Researcher: How does a small protein grip a surface where greasy side chains, many on loops, lie among charged ones? That is the problem posed by this site on a CENP-V/GFA domain-containing protein from Sordariomycetes.

The target is: MSATTEIKRWGKADLDAFLGSLPKEVDTSTQYPGSCLCGGVRFYLAGEPLKKVFCYCDHCRKNSGGTGQQAENITIDDPKGYKTVYTIPGDTVTLFPKEKYFCSQCACTLIVMPLMLERKLAFVPTGLMNHGLDYFKPDFEYFADKRPAFLAPIPGAGSYKVQAGEHVPLDDTSVPSSE

The starting binder, 63 residues long, is: GLEPLEFKSREEFKEFAKRLVKIVLKRHPGNMKEIIDSFLYPKQEKLPEILEKFGVTKEEVEQ

Predicted starting complex, target first:
Amino acid sequence: MSATTEIKRWGKADLDAFLGSLPKEVDTSTQYPGSCLCGGVRFYLAGEPLKKVFCYCDHCRKNSGGTGQQAENITIDDPKGYKTVYTIPGDTVTLFPKEKYFCSQCACTLIVMPLMLERKLAFVPTGLMNHGLDYFKPDFEYFADKRPAFLAPIPGAGSYKVQAGEHVPLDDTSVPSSE
Amino acid sequence: GLEPLEFKSREEFKEFAKRLVKIVLKRHPGNMKEIIDSFLYPKQEKLPEILEKFGVTKEEVEQ
Repeated sequence: MSATTEIKRWGKADLDAFLGSLPKEVDTSTQYPGSCLCGGVRFYLAGEPLKKVFCYCDHCRKNSGGTGQQAENITIDDPKGYKTVYTIPGDTVTLFPKEKYFCSQCACTLIVMPLMLERKLAFVPTGLMNHGLDYFKPDFEYFADKRPAFLAPIPGAGSYKVQAGEHVPLDDTSVPSSE
Repeated sequence: GLEPLEFKSREEFKEFAKRLVKIVLKRHPGNMKEIIDSFLYPKQEKLPEILEKFGVTKEEVEQ
């Protein structure tokens, strides 16, 4: 065993450099660190996520179990080279491929980046963020028509389904019945 | 309403959508929430609305 088996923690200087590199418009008063299970791949989300979501779609069920943030302004620190990519092919719903990152050392699923959006958006499983499940309660349940029978809706979160490429309320039945 | 766009193939539609999102990301960097909502599940029949929403012309995409 070499003297270098310890995984280097991301220090304050590394975090400060990342925050200083962001556009001035980004609110950097809040930082949310996270990592894979073994700590070899680390990342920081600067500012609040764009959306806090629980998604029941087929991809999210398998990648995260449901919880996720839609986020910009994330940086990844991979000093050991463990970050590995699997390209999820497009299908009839998403159309374009996504890159799923995972840790080659601990097999932990990391972030997912839609290639359609030029990797400017990350889907971040909430459990990867330090204390993320305590801080990032979902506001949206997507593909809620696929919610398993044993799960109740999240209190305070809206339930949505996809119709014609849009997220609409799960109970949306508004079709004019008269002329 | 807006005139529908027609494509010879699914691949032609996908290429149009890719070009459109590149323009939108460049012109509207602060609108990521709306960009996600418009492009996460792209549908051919929604493209005219998306063009209008982001102020992009069909000609700009096809150049």

Modeller: It has to cover the hydrophobic groups while leaving buried charges with partners. All structures and binding outcomes here are computed, and none is measured. Each round mutates the baseline, meaning the best binder so far.

Researcher: Binder A17 in helix 1 grazes target F96 and M116. In the binder's loops, P29 grazes target E72 and K43 rests on target G165. Is A17H/P29V/K43H a predicted upgrade?

Modeller: No, a large downgrade, with no reliable bound arrangement. Crowding at 17, a looser loop or the lost lysine could each contribute.

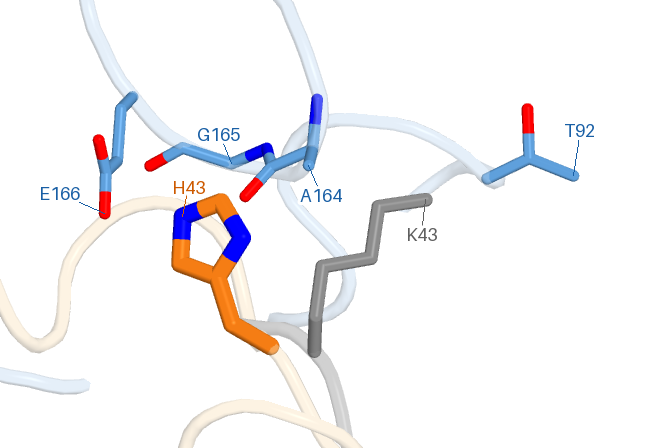
K43H overlaid on the baseline pose near target A164, G165 and E166, with the old side chain gray, the new one orange and target residues blue. Each close-up shows one of several predicted models, with close polar atoms joined by dashes; only those that persist from model to model count as bonds in the text.

Researcher: K14 in helix 1 lies against target F96, and K46 in helix 3 forms a salt bridge with target E166. Is K14V/K46E predicted to bind less well than the baseline?

Modeller: Yes, far less well, and its placement is uncertain. Glutamate would face a like charge and valine has less reach, but their effects can't be separated.

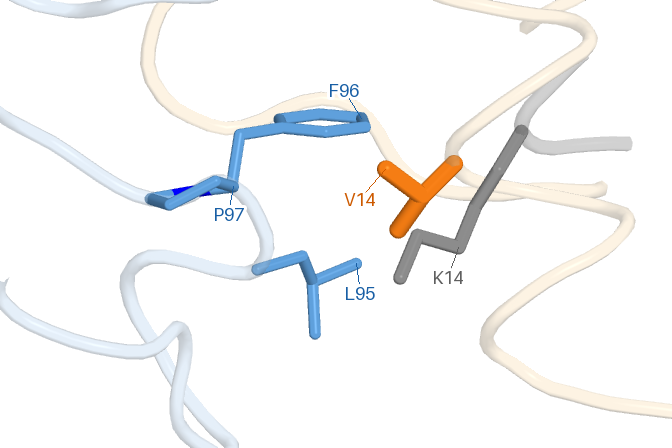
K14V beside target L95, F96 and P97.

Researcher: K18 in helix 1 also touches target F96. Does K18M/K43M/K46W, which replaces the lysines at target G165 and E166 too, bind less or more avidly in the prediction?

Modeller: Much less avidly, with no dependable pose. All the replacements are uncharged, so losing the salt bridge is one plausible cause.

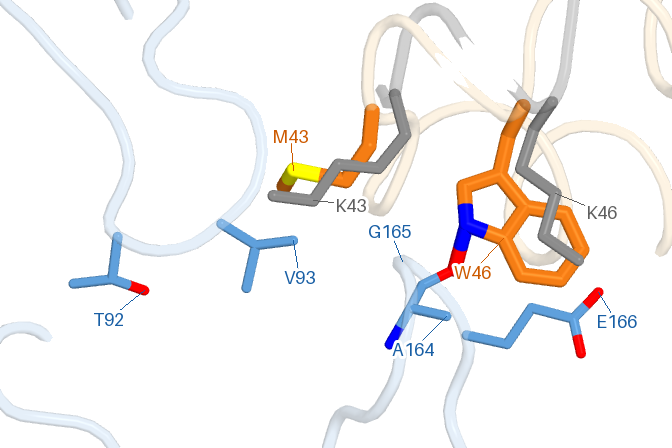
K46W and K43M near target V93, G165 and E166.

Researcher: I36 in helix 2 presses against target L121. Would I36A strengthen the modelled grip?

Modeller: Yes, it does, and joins the baseline. Alanine only brushes target Q70, L117 and L121, but binder M32 now reaches target L121 and binder L40 meets target P114. Binder K33 shifts from target L50 to K51. A smaller side chain probably lets its neighbours settle against the surface.

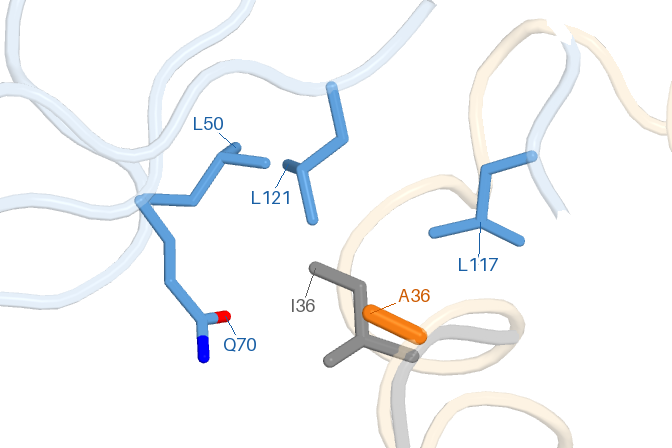
I36A among target L50, Q70, L117 and L121.

Researcher: In this baseline, K14 lies on target F96 and hydrogen-bonds to the backbone of target L95. Is K14D a predicted upgrade?

Modeller: No, a steep downgrade, leaving no trustworthy pose. Aspartate is short and cannot donate that hydrogen bond, so it probably loses both interactions.

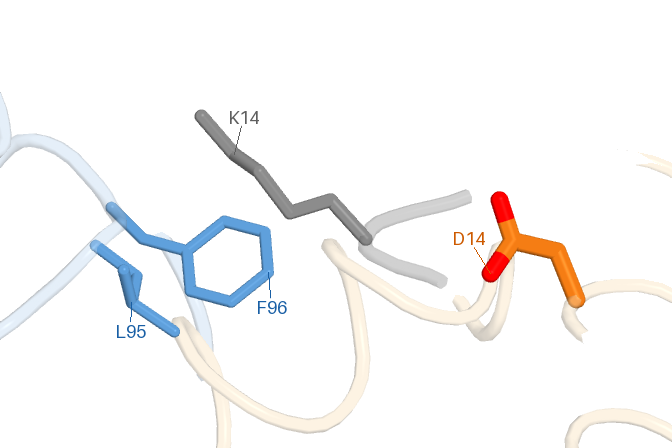
K14D overlaid on the baseline pose beside target L95 and F96.

Researcher: L25 in helix 1 contacts target L117, E118 and K120. In helix 2, A36 skims target L121 and F39 covers target M116. Is L25N/A36L/F39G expected to bind less well?

Modeller: Yes, far less well, and it can't be placed with confidence. It removes hydrophobic cover at 25 and 39 while restoring bulk at 36, and any of these might hurt.

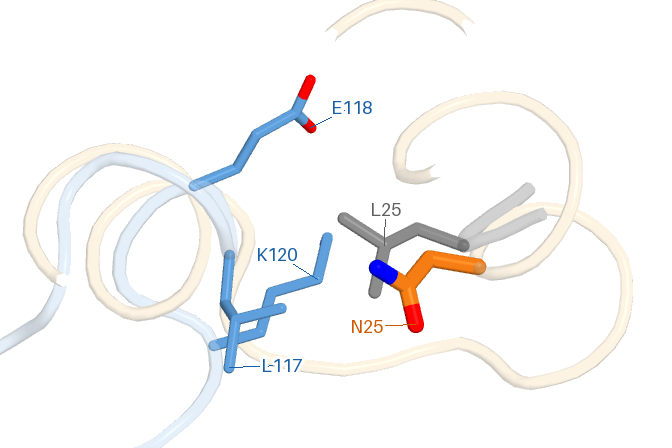
L25N overlaid on the baseline pose near target L117, E118 and K120.

Researcher: P29, in the loop between helices 1 and 2, hardly reaches target E72. Is P29G predicted to bind less or more avidly?

Modeller: Much less avidly, with no convincing pose. So faint a contact doesn't explain that. Proline may hold the loop in a shape that positions the helices.

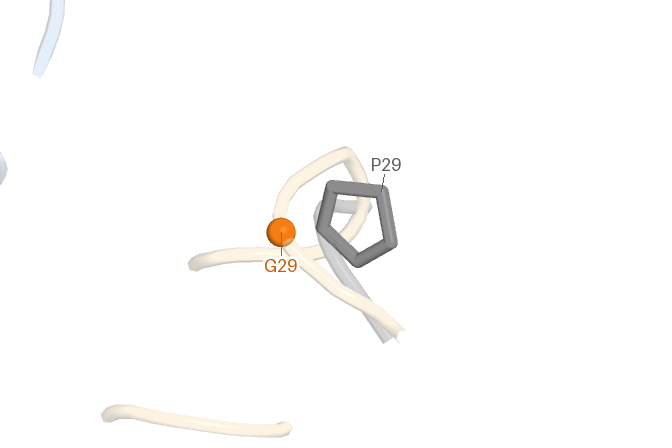
P29G, with no target residue close enough to draw.

Researcher: R10 in helix 1 grazes target D91, T92 and L95, loop residue P42 sits on target L95 and F96, and K46 pairs with target E166. Would R10K/P42L/K46V strengthen predicted binding?

Modeller: No, it weakens it greatly. K10 finds no steady partner, L42 lies on target M116 instead, and V46 just brushes target A164. Binder A17 gains target F96, but binder F13 loses target L95. The missing salt bridge is one suspect among several.

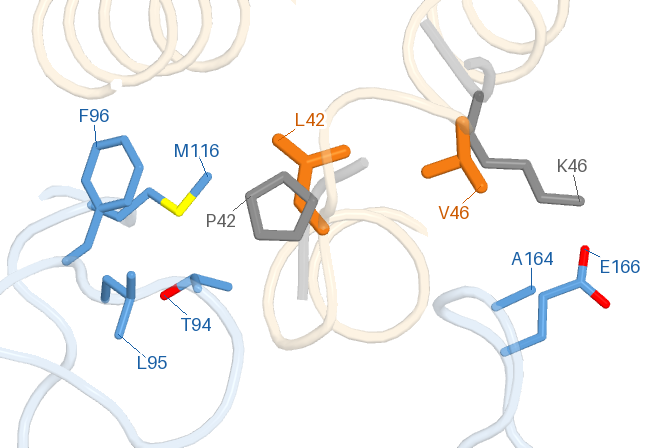
P42L and K46V near target L95, F96, M116 and E166.

Researcher: K18 touches target F96, and P42 touches both L95 and F96. Loop residue Y41 spreads across target V93, T94, F143, G165 and H167. Is K18E/Y41G/P42V a predicted upgrade?

Modeller: Yes, an upgrade, and all three carry forward. G41 only skims target G165, while E18 and V42 keep target F96. Binder F13 and A17 now pack there too, and binder R10 settles on target L95. Better seating of helix 1 may outweigh the tyrosine's lost contacts, though no single mutation can take the credit.

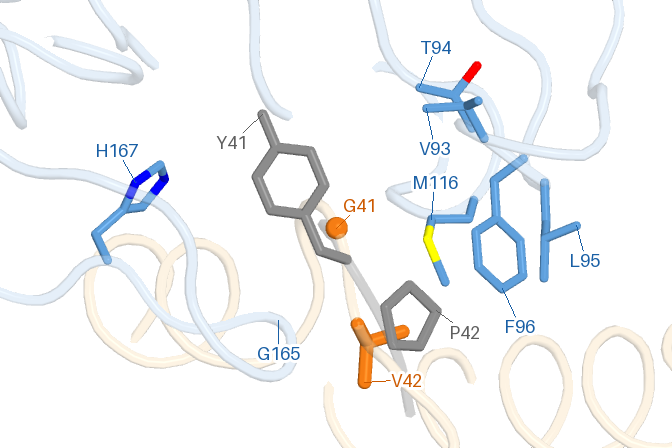
Y41G and P42V near target V93, L95, F96, G165 and H167.

Researcher: F13 in helix 1 now lies against target L95 and F96. Is F13M predicted to bind less well?

Modeller: Yes, far less well, with no reliable pose. Methionine is hydrophobic too, so the ring's flat, rigid shape probably matters, either against the target or within the binder.

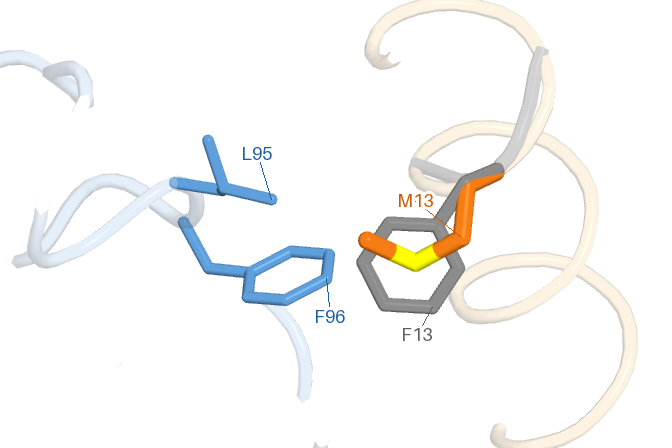
F13M overlaid on the baseline pose beside target L95 and F96.

Researcher: V21 in helix 1 rests on target M116, and loop residue N31 has no lasting target contact. Is V21A/N31E expected to bind less or more avidly?

Modeller: More avidly, so both enter the baseline. A21 lightly touches target M116 and L117, and E31 still has no partner. Binder K33 and L40 lose contact with target L50 and L117, respectively. The contacts don't explain the gain or show which mutation supplies it.

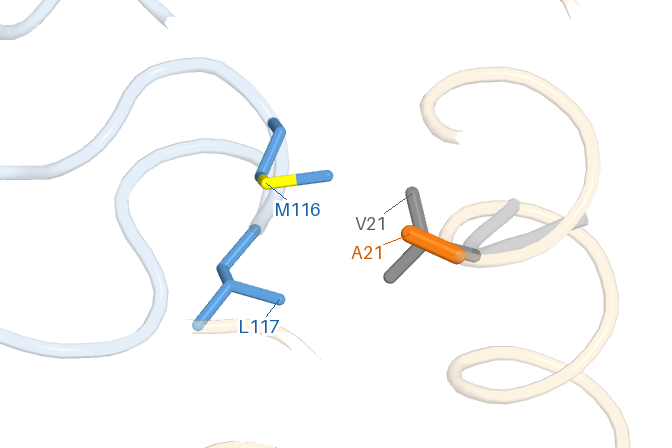
V21A beside target M116 and L117.

Researcher: A17, within helix 1, sits against target F96. Would A17P strengthen the modelled grip?

Modeller: No, it weakens it. Proline still meets target F96, but binder F13 loses that contact. Lacking a backbone amide hydrogen, proline may distort the helix and shift F13.

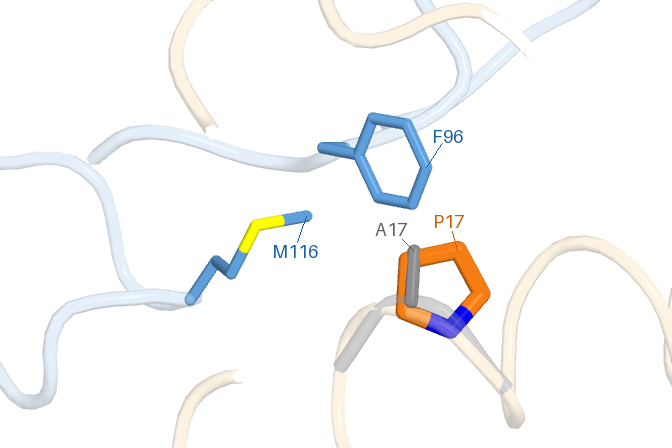
A17P near target F96 and M116.

Researcher: K14 lies along target L95 and F96, and D37 in helix 2 forms a salt bridge with target K51. Is K14R/D37W a predicted upgrade?

Modeller: No, a large downgrade, and the pose is unresolved. Tryptophan adds bulk and cannot make that salt bridge. Arginine keeps the charge at 14 but changes the shape, so either could be responsible.

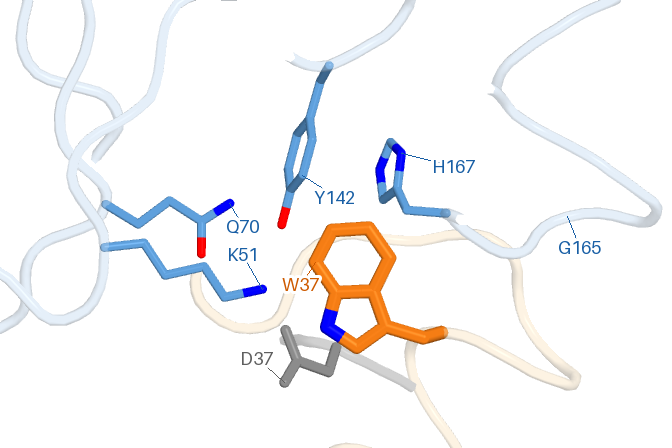
D37W overlaid on the baseline pose near target K51, Q70 and Y142.

Researcher: A36 makes only glancing contact with target Q70, L117 and L121. Is A36L on its own predicted to bind less well?

Modeller: Yes, less well. Leucine touches more, meeting target L50, K51, Q70 and L121, yet binder L40 loses target F123. Like the original isoleucine, it probably keeps its neighbours from settling in.

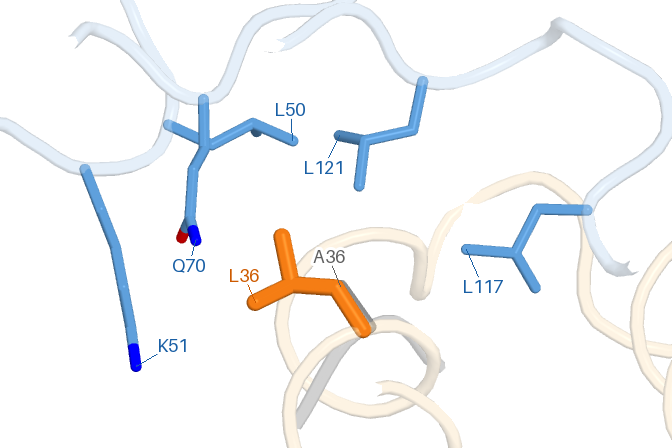
A36L among target L50, K51, Q70 and L121.

Researcher: K46 both rests against target E166 and pairs with its charge. Is K46S expected to bind less or more avidly?

Modeller: Much less avidly. Serine makes no steady contact, and binder F13, K33 and L40 lose target F96, K51 and L121, respectively. That suggests the long, positive side chain anchors the wider interface, consistent with the earlier variants at 46.

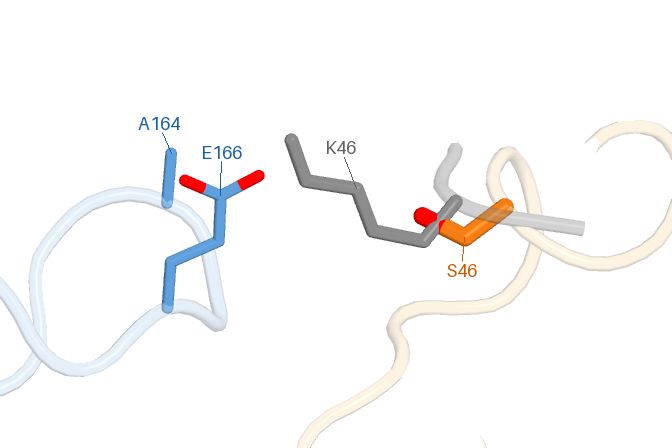
K46S near target A164 and E166.

Researcher: L25 contacts target L117 and E118, and G41 skims target G165. K43 lies on target A164 and G165 and hydrogen-bonds to the backbone of target V93. Would L25H/G41S/K43T strengthen predicted binding?

Modeller: No, it weakens it greatly. S41 gains a hydrogen bond to the backbone of target G165, but T43 loses the one to V93 and keeps only faint contacts. H25 lies on target K120 instead, and binder K14 loses target L95. The new bond apparently can't offset the combined losses.

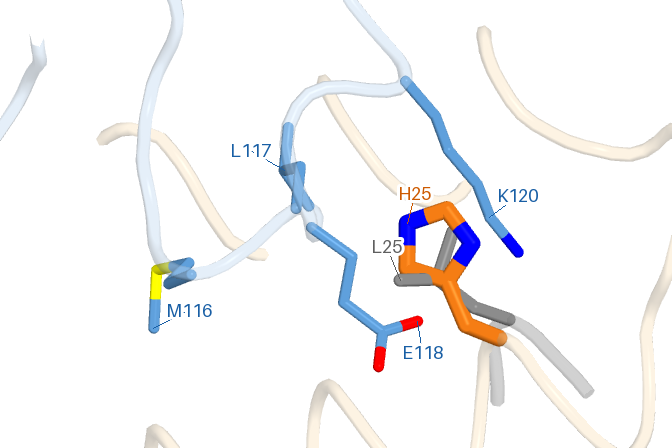
L25H near target L117, E118 and K120.

Researcher: I23 in helix 1 has no steady target contact, while L25 lies on target L117 and E118. Is I23L/L25K a predicted upgrade?

Modeller: No, a large downgrade, with no credible pose. Lysine may suit target L117 poorly, like the other polar replacements at 25, but the change at 23 could also disturb the binder's own packing.

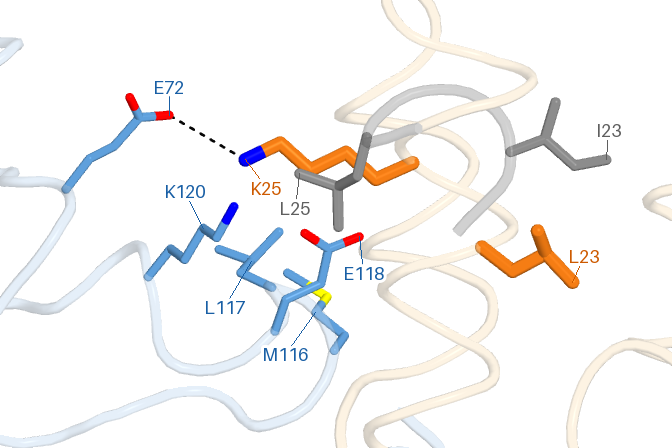
L25K and I23L near target L117, E118 and K120.

Researcher: K14 contacts target L95 and F96, and D37 pairs with target K51. Is K14Y/D37Q predicted to bind less well?

Modeller: Yes, far less well, and its placement is again uncertain. Glutamine gives up the negative charge, and tyrosine may not fit where a slender lysine does. Neither effect is isolated.

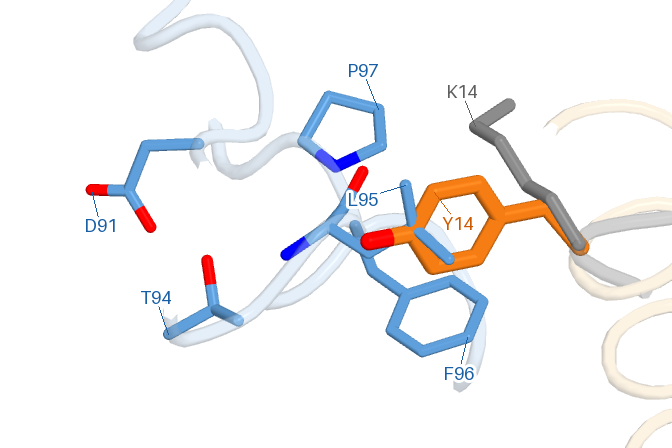
K14Y overlaid on the baseline pose near target L95, F96 and P97.

Researcher: Which design comes out best overall?

Modeller: The one carrying K18E/V21A/N31E/I36A/Y41G/P42V. Its predicted binding is far better than the starting binder's, and its interface is modelled with confidence.

Its sequence is: GLEPLEFKSREEFKEFAERLAKIVLKRHPGEMKEIADSFLGVKQEKLPEILEKFGVTKEEVEQ

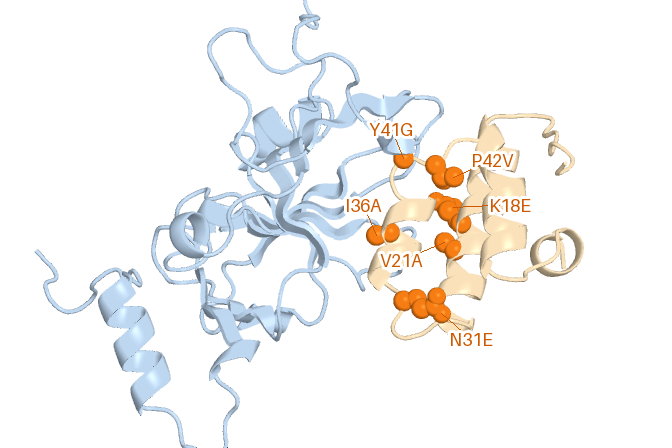
The final complex, with the target pale blue, the binder pale orange and side chains that differ from the start as orange spheres.

Researcher: What does this target want from a binder?

Modeller: The predictions favor close packing around target L95 and F96, with an aromatic ring at binder position 13 and a long lysine at 14, supported by R10, A17, E18 and V42. Hydrophobic binder residues L25, M32, F39 and L40 cover the target's P114, M116, L117, L121 and F123, though none is tested alone.

They also favor complementary charges: binder K46 against target E166 and, on less direct evidence, binder D37 against target K51. Binder K43 adds a hydrogen bond to the target backbone. Position 36 does best small, and small residues at 21 and 41 succeed alongside other mutations.

The predictions argue against bulk at 36, proline at 17, a short acid at 14, and giving up the ring at 13, the loop proline at 29 or the lysine at 46. A side chain that touches more of the target can still lower predicted binding, probably by displacing its neighbours.